# Designing a nanobody against a Cohnella FixH family protein

The target was a FixH family protein from Cohnella, possibly just one domain of it, and the binder was a 113-residue nanobody (VHH).

Target sequence: MGSLLKRAIRPMALVAAVGLALWYVYSSRASALPAESSKLDGEYRITVRSPARSAAALEPSRFVVEIADRSGMPASIGRLTLKYWMPGMFCGMFTAEAERTGRAGAYAATVIPVMTGRWVLEARMTIGEKEVVVRHPFEAGRS

Starting nanobody: DVQLVESGGGLVQPGGSLRLSCAASESISNYYAWAWYRQGPGEQRELVAVILRSGIKIYADSVKGRFTISRDNAKNMVYLLMSNLRPEDTAVYYCNRVLRSPWGQGTQVTVSS

The site spanned target strand residues K83, Y84, F94 and T95, and loop residues including L58, E59, P60, F90, M93, I112 and V114. Numbering runs sequentially along each chain and follows no antibody scheme. Both chains have a position 58 at the interface, so watch which is meant.

All structures and binding changes here were predicted, and none was measured. Each design was made from, and compared with, the best one so far, called the parent sequence. Replacements always refer to the binder.

## CDR1 and CDR2 around target L58 and F94

Design 1 combined Y32I in CDR1 with L52M and I58F in CDR2, and its predicted affinity was far lower. In the parent sequence, binder Y32 and L52 lay against target L58, with Y32 also hydrogen bonding to its backbone, while binder I58 rested on target F94, I112 and V114. The variant could not be placed reliably on the target. Phenylalanine may have been too bulky, but no single replacement could be blamed.

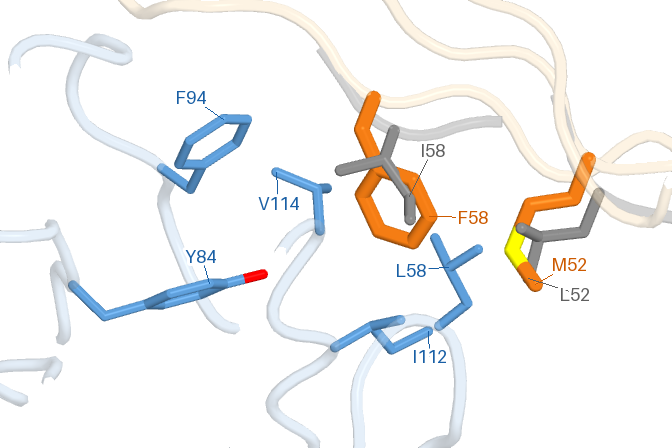
I58F and L52M with target L58, F94, I112 and V114, showing old side chains in gray, new ones in orange and target residues in blue. Here and below, any dashes link polar atoms that lie close in one sampled model; the text follows the consensus of the predictions, so the two can differ.

Y32P and I58T, in design 2, were predicted to weaken binding. Proline lost the tyrosine's hydrogen bond and only grazed target L58. Threonine made just faint contact with target Y84, F94 and V114, and binder A60 came away from F94. Threonine is branched like isoleucine, but its hydroxyl probably suited this greasy surface poorly.

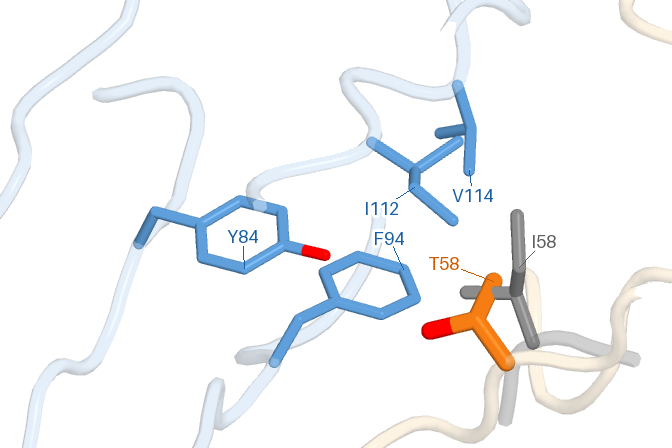
I58T with target Y84, F94, I112 and V114.

Design 3 carried L52F, Y59L and, in CDR3, L99I, which together were expected to reduce affinity sharply. Binder L52 had contacted target L58, Y59 had brushed target F94, and L99 had sat on target M115 and T116. No dependable complex emerged, so the contacts offered no explanation.

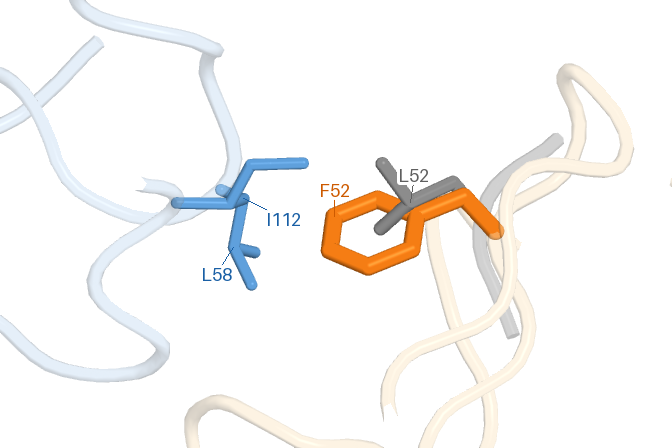
L52F with target L58 and I112.

Design 4 paired Y32M with V50F in CDR2, and predicted affinity fell. The phenylalanine extended beyond the valine's contact with target V114 to reach L58 and I112. However, binder I58 lost V114, and M32 only skimmed target L58 and S143. The ring may have gained its contacts at a neighbor's expense.

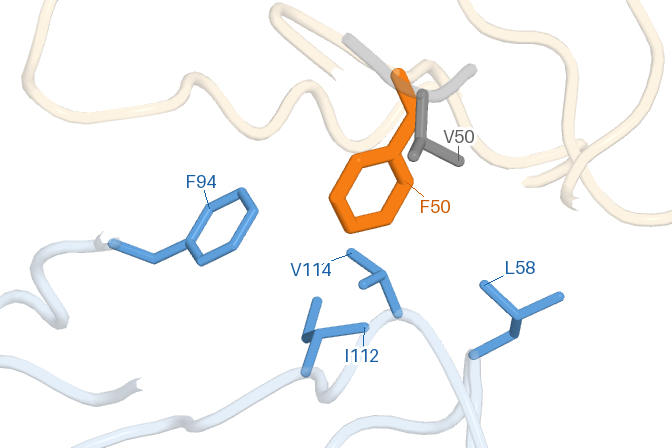
V50F with target L58, F94, I112 and V114.

Y32M appeared again in design 5, alongside A33I, and the pair was predicted to weaken binding greatly. Isoleucine settled against target L58, which the alanine had hardly reached, but M32 held no lasting contact and binder A60 lost target F94. The new packing apparently did not make up for those losses.

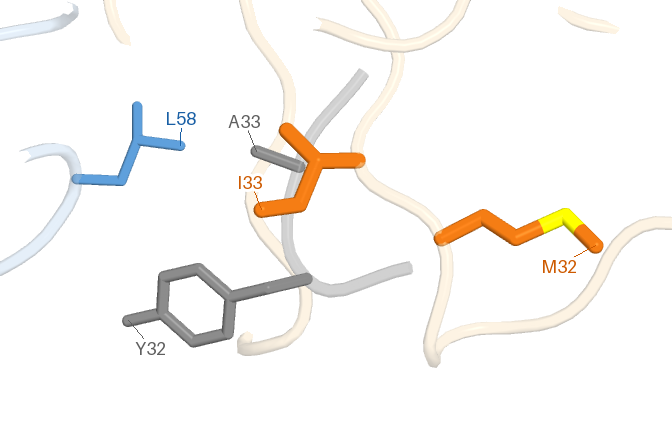
A33I and Y32M with target L58.

## CDR3 and its neighboring loops

With Y59W and L99F, design 6 left predicted affinity essentially unchanged. Tryptophan, like tyrosine, merely brushed target F94. Binder F99 kept target M115, gave up T116 and added A57, L58 and V114, while binder V50 lost V114. This looked like an even trade, and the parent sequence was kept.

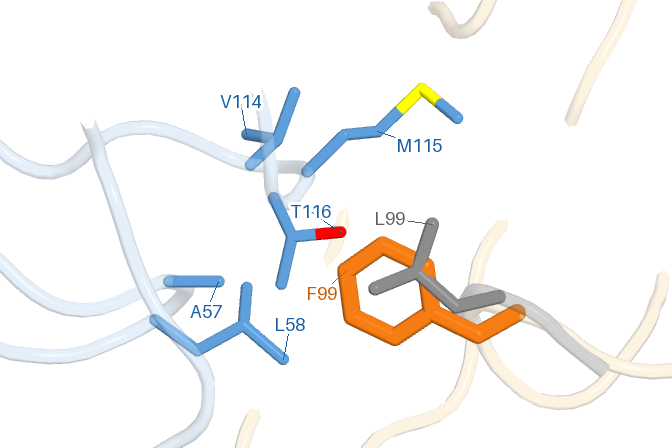
L99F with target A57, L58, V114, M115 and T116.

Design 7 put I58T together with Y59W and was expected to reduce affinity severely. No convincing binding mode remained. Since Y59W had been tolerated in design 6 and I58T had also featured in design 2, the likelier cause was a polar group where isoleucine had met target F94, I112 and V114.

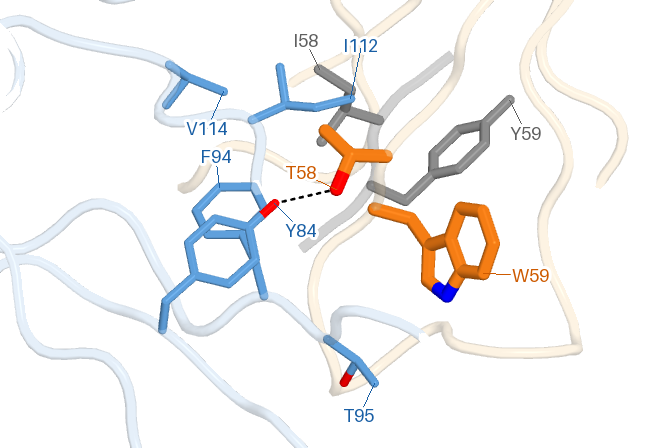
I58T and Y59W with target Y84, F94, T95, I112 and V114.

For design 8, I58L plus V98G in CDR3, predicted affinity was much lower. Here too the bound position was uncertain. Leucine keeps isoleucine's size but moves the branch point, while glycine removes the side chain that had touched target L58 and can loosen a loop. Either could have mattered.

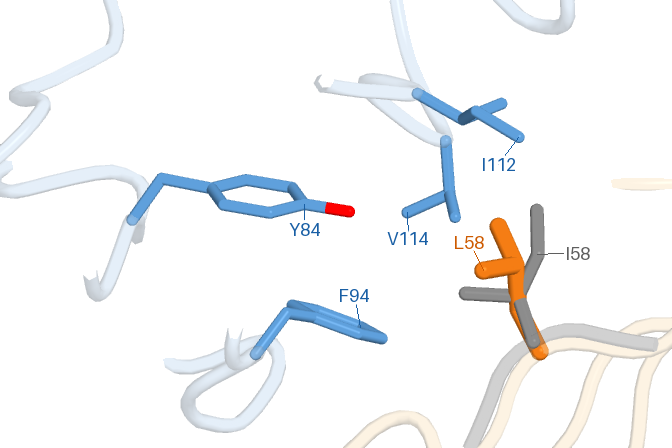
I58L with target Y84, F94, I112 and V114.

A33F, L52V and L99T made up design 9 and were predicted to weaken binding substantially. They added bulk near target L58 at one position, trimmed a side chain touching it at another, and put a hydroxyl where leucine had met target M115 and T116. Without a trustworthy complex, their effects could not be separated.

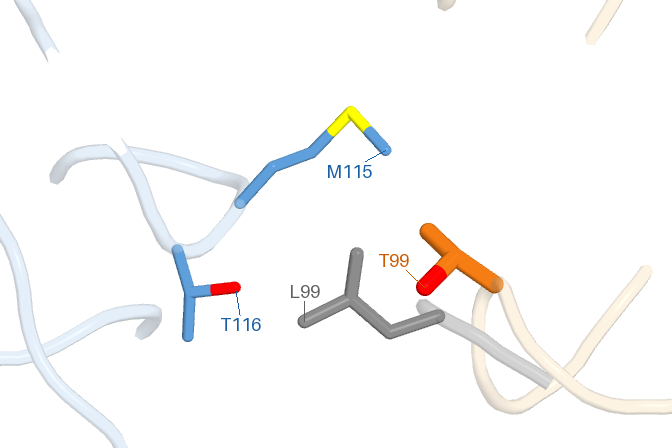
L99T with target M115 and T116, the variant overlaid on the parent sequence's pose.

Design 10 introduced Y32W and V98I and had lower predicted affinity. Both side chains grew, yet both engaged less. Tryptophan kept neither the tyrosine's hydrogen bond nor its packing, and isoleucine exchanged the valine's firm contact with target L58 for glancing ones with L58, V114 and M115.

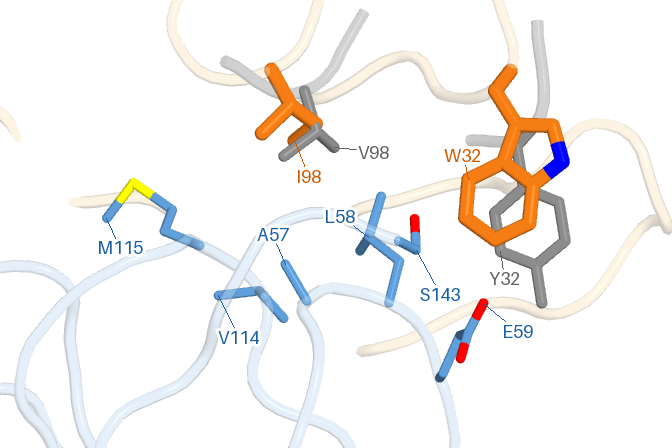
V98I and Y32W with target L58, V114, M115 and nearby residues.

## Binder positions 52 and 58 on the hydrophobic patch

Design 11 carried L52I and I58V, which were predicted to strengthen binding. Binder I52 still lay against target L58, and V58 still covered target F94, I112 and V114. With the partners unchanged, the contacts did not explain the gain, though a subtly better fit of these nonpolar, beta-branched side chains was plausible. This became the parent sequence.

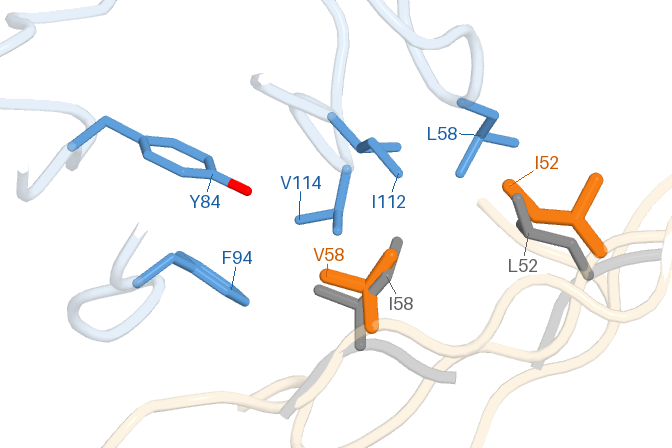
I58V and L52I with target L58, F94, I112 and V114.

I52T and V58A followed in design 12 and were expected to reduce affinity considerably. Threonine scarcely touched target L58, and alanine kept only a trace of contact with target I112. Binder I56 picked up target I112 and binder K64 hydrogen bonded to the backbone of target T95, but these seemingly could not replace the lost hydrophobic packing.

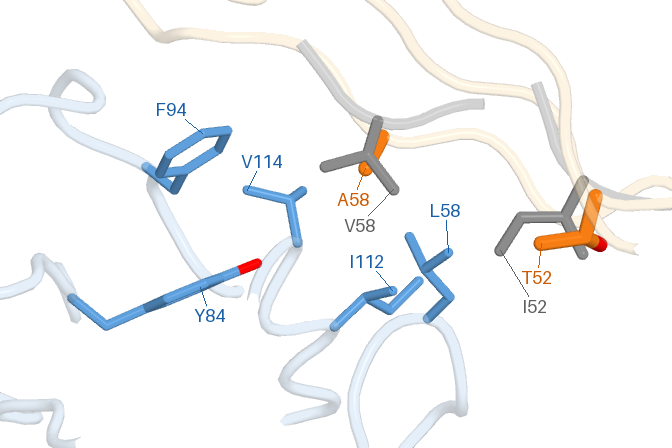
V58A and I52T with target L58, F94, I112 and V114.

## The rim near target E59, R142 and S143

Design 13 combined Y31R in CDR1 with V98D, and predicted affinity was higher. Neither residue at position 31 had a stable target contact, and aspartate touched target L58 more lightly than valine had. The gains appeared in CDR2, where binder I52 and I56 packed against target I112 and binder R53 hydrogen bonded to target S143. Meanwhile, binder Y32 lost its packing and hydrogen bond with target L58, and V50 lost target V114.

The nanobody may have shifted to lean more on CDR2, although neither replacement could be credited alone. Both were carried into the new parent sequence.

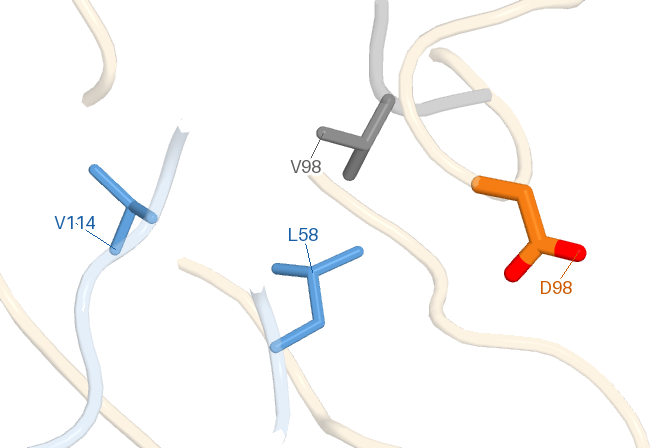
V98D with target L58 and V114.

In design 14, R53F, Y59R and R100H were predicted to weaken binding markedly. Binder R53 had formed a salt bridge with target E59 as well as its hydrogen bond to S143, whereas phenylalanine only grazed target L58. Position 59 stayed marginal to target F94. There were local gains: H100 hydrogen bonded to target R142, where R100 had put like charges close together, and binder V58 packed on target V114. Losing R53's polar contacts probably outweighed them.

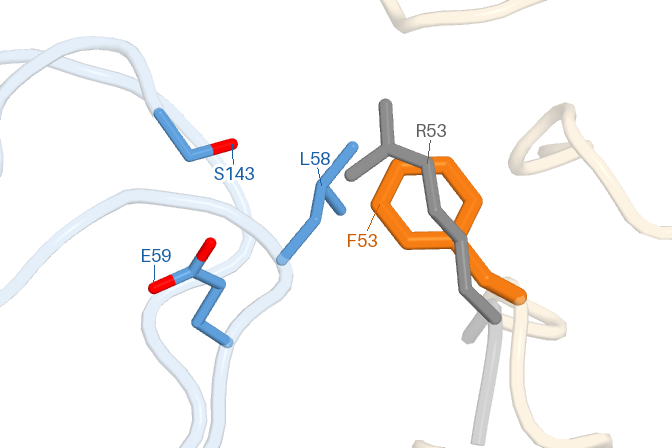
R53F with target L58, E59 and S143.

Design 15 restored two starting residues through R31Y and I52L and added L99N, giving far lower predicted affinity. Position 31 still had no steady partner. Leucine kept target L58 but missed P60 and I112, which isoleucine had reached, and asparagine retained only a slight touch on target M115 where L99 had packed against L58 and M115. Binder R53 also lost target S143, and I56 lost I112. Binder R100 was no longer close to target R142, but that relief apparently could not offset the thinner packing.

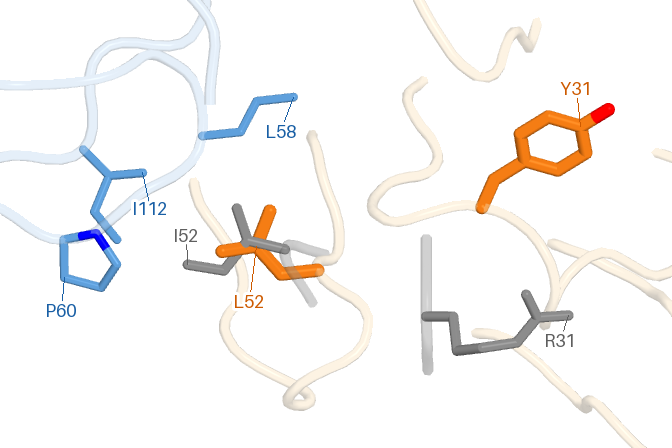
I52L and R31Y with target L58, P60 and I112.

K57P, Y59L and R100N, in design 16, were expected to enhance affinity. Position 57 had no sustained target contact before or after, and leucine brushed target F94 as tyrosine had. N100 had no steady partner, but it removed the positive charge beside target R142. Elsewhere, binder V50 gained target L58 and L99 lost M115. Reduced repulsion may have helped, and proline may have stiffened CDR2, but neither was tested alone. All three replacements were kept.

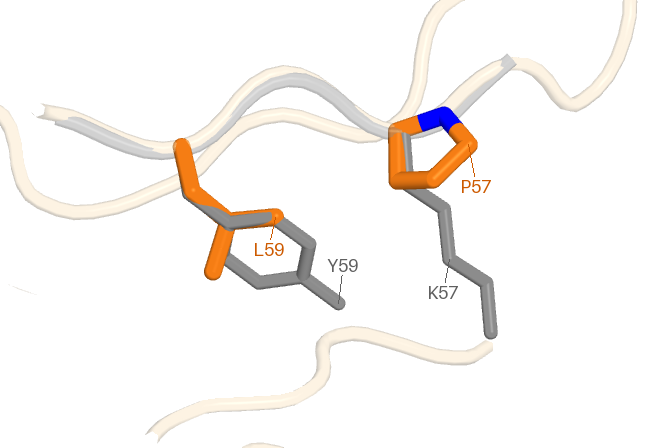
Y59L and K57P, with no target residue near enough to be drawn.

## What this target wants from a binder

Design 16 was the best overall, with a confidently modelled interface and far higher predicted affinity than the start. It carried Y31R, L52I, K57P, I58V, Y59L, V98D and R100N.

Final sequence: DVQLVESGGGLVQPGGSLRLSCAASESISNRYAWAWYRQGPGEQRELVAVIIRSGIPVLADSVKGRFTISRDNAKNMVYLLMSNLRPEDTAVYYCNRDLNSPWGQGTQVTVSS

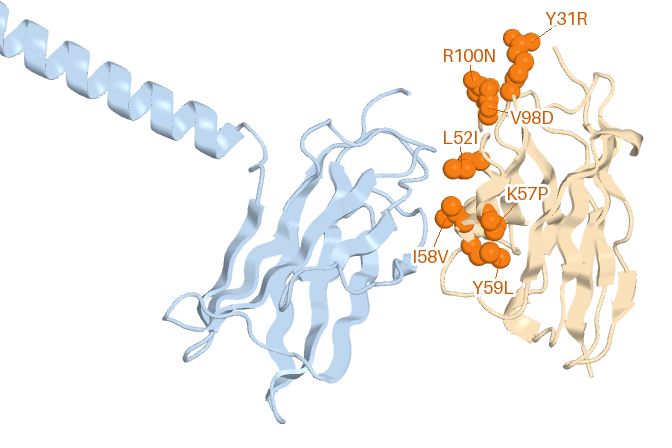
The final complex, with the target in pale blue, the binder in pale orange and side chains that differ from the start as orange spheres.

The predictions favored medium-sized aliphatic side chains on the target's hydrophobic patch. Binder I52 covered target L58, P60 and I112, and V58 covered target F94 and I112. Binder V50 and L99 added packing on target L58, I56 on I112, and L47 and A60 on F94.

Around that patch, the models favored complementary charge: arginine at binder 53 facing target E59, and a neutral residue at binder 100 near target R142. In the framework, binder D61 formed a salt bridge with target K83 and hydrogen bonds with M93 and T95, K64 paired with target E97, and E46 rested on target F90. These framework positions were never varied, so their importance was inferred from contacts alone.

Because replacements always came in groups, the warnings apply to combinations. The predictions disfavored designs with threonine or aromatic rings at binder 52 or 58, alanine at 58, polar residues at 99, or phenylalanine in place of R53. Every design replacing Y32 also fared worse, although its contacts later proved dispensable. Above all, the predictions favored preserving close CDR2 packing over adding bulk to reach more of the target.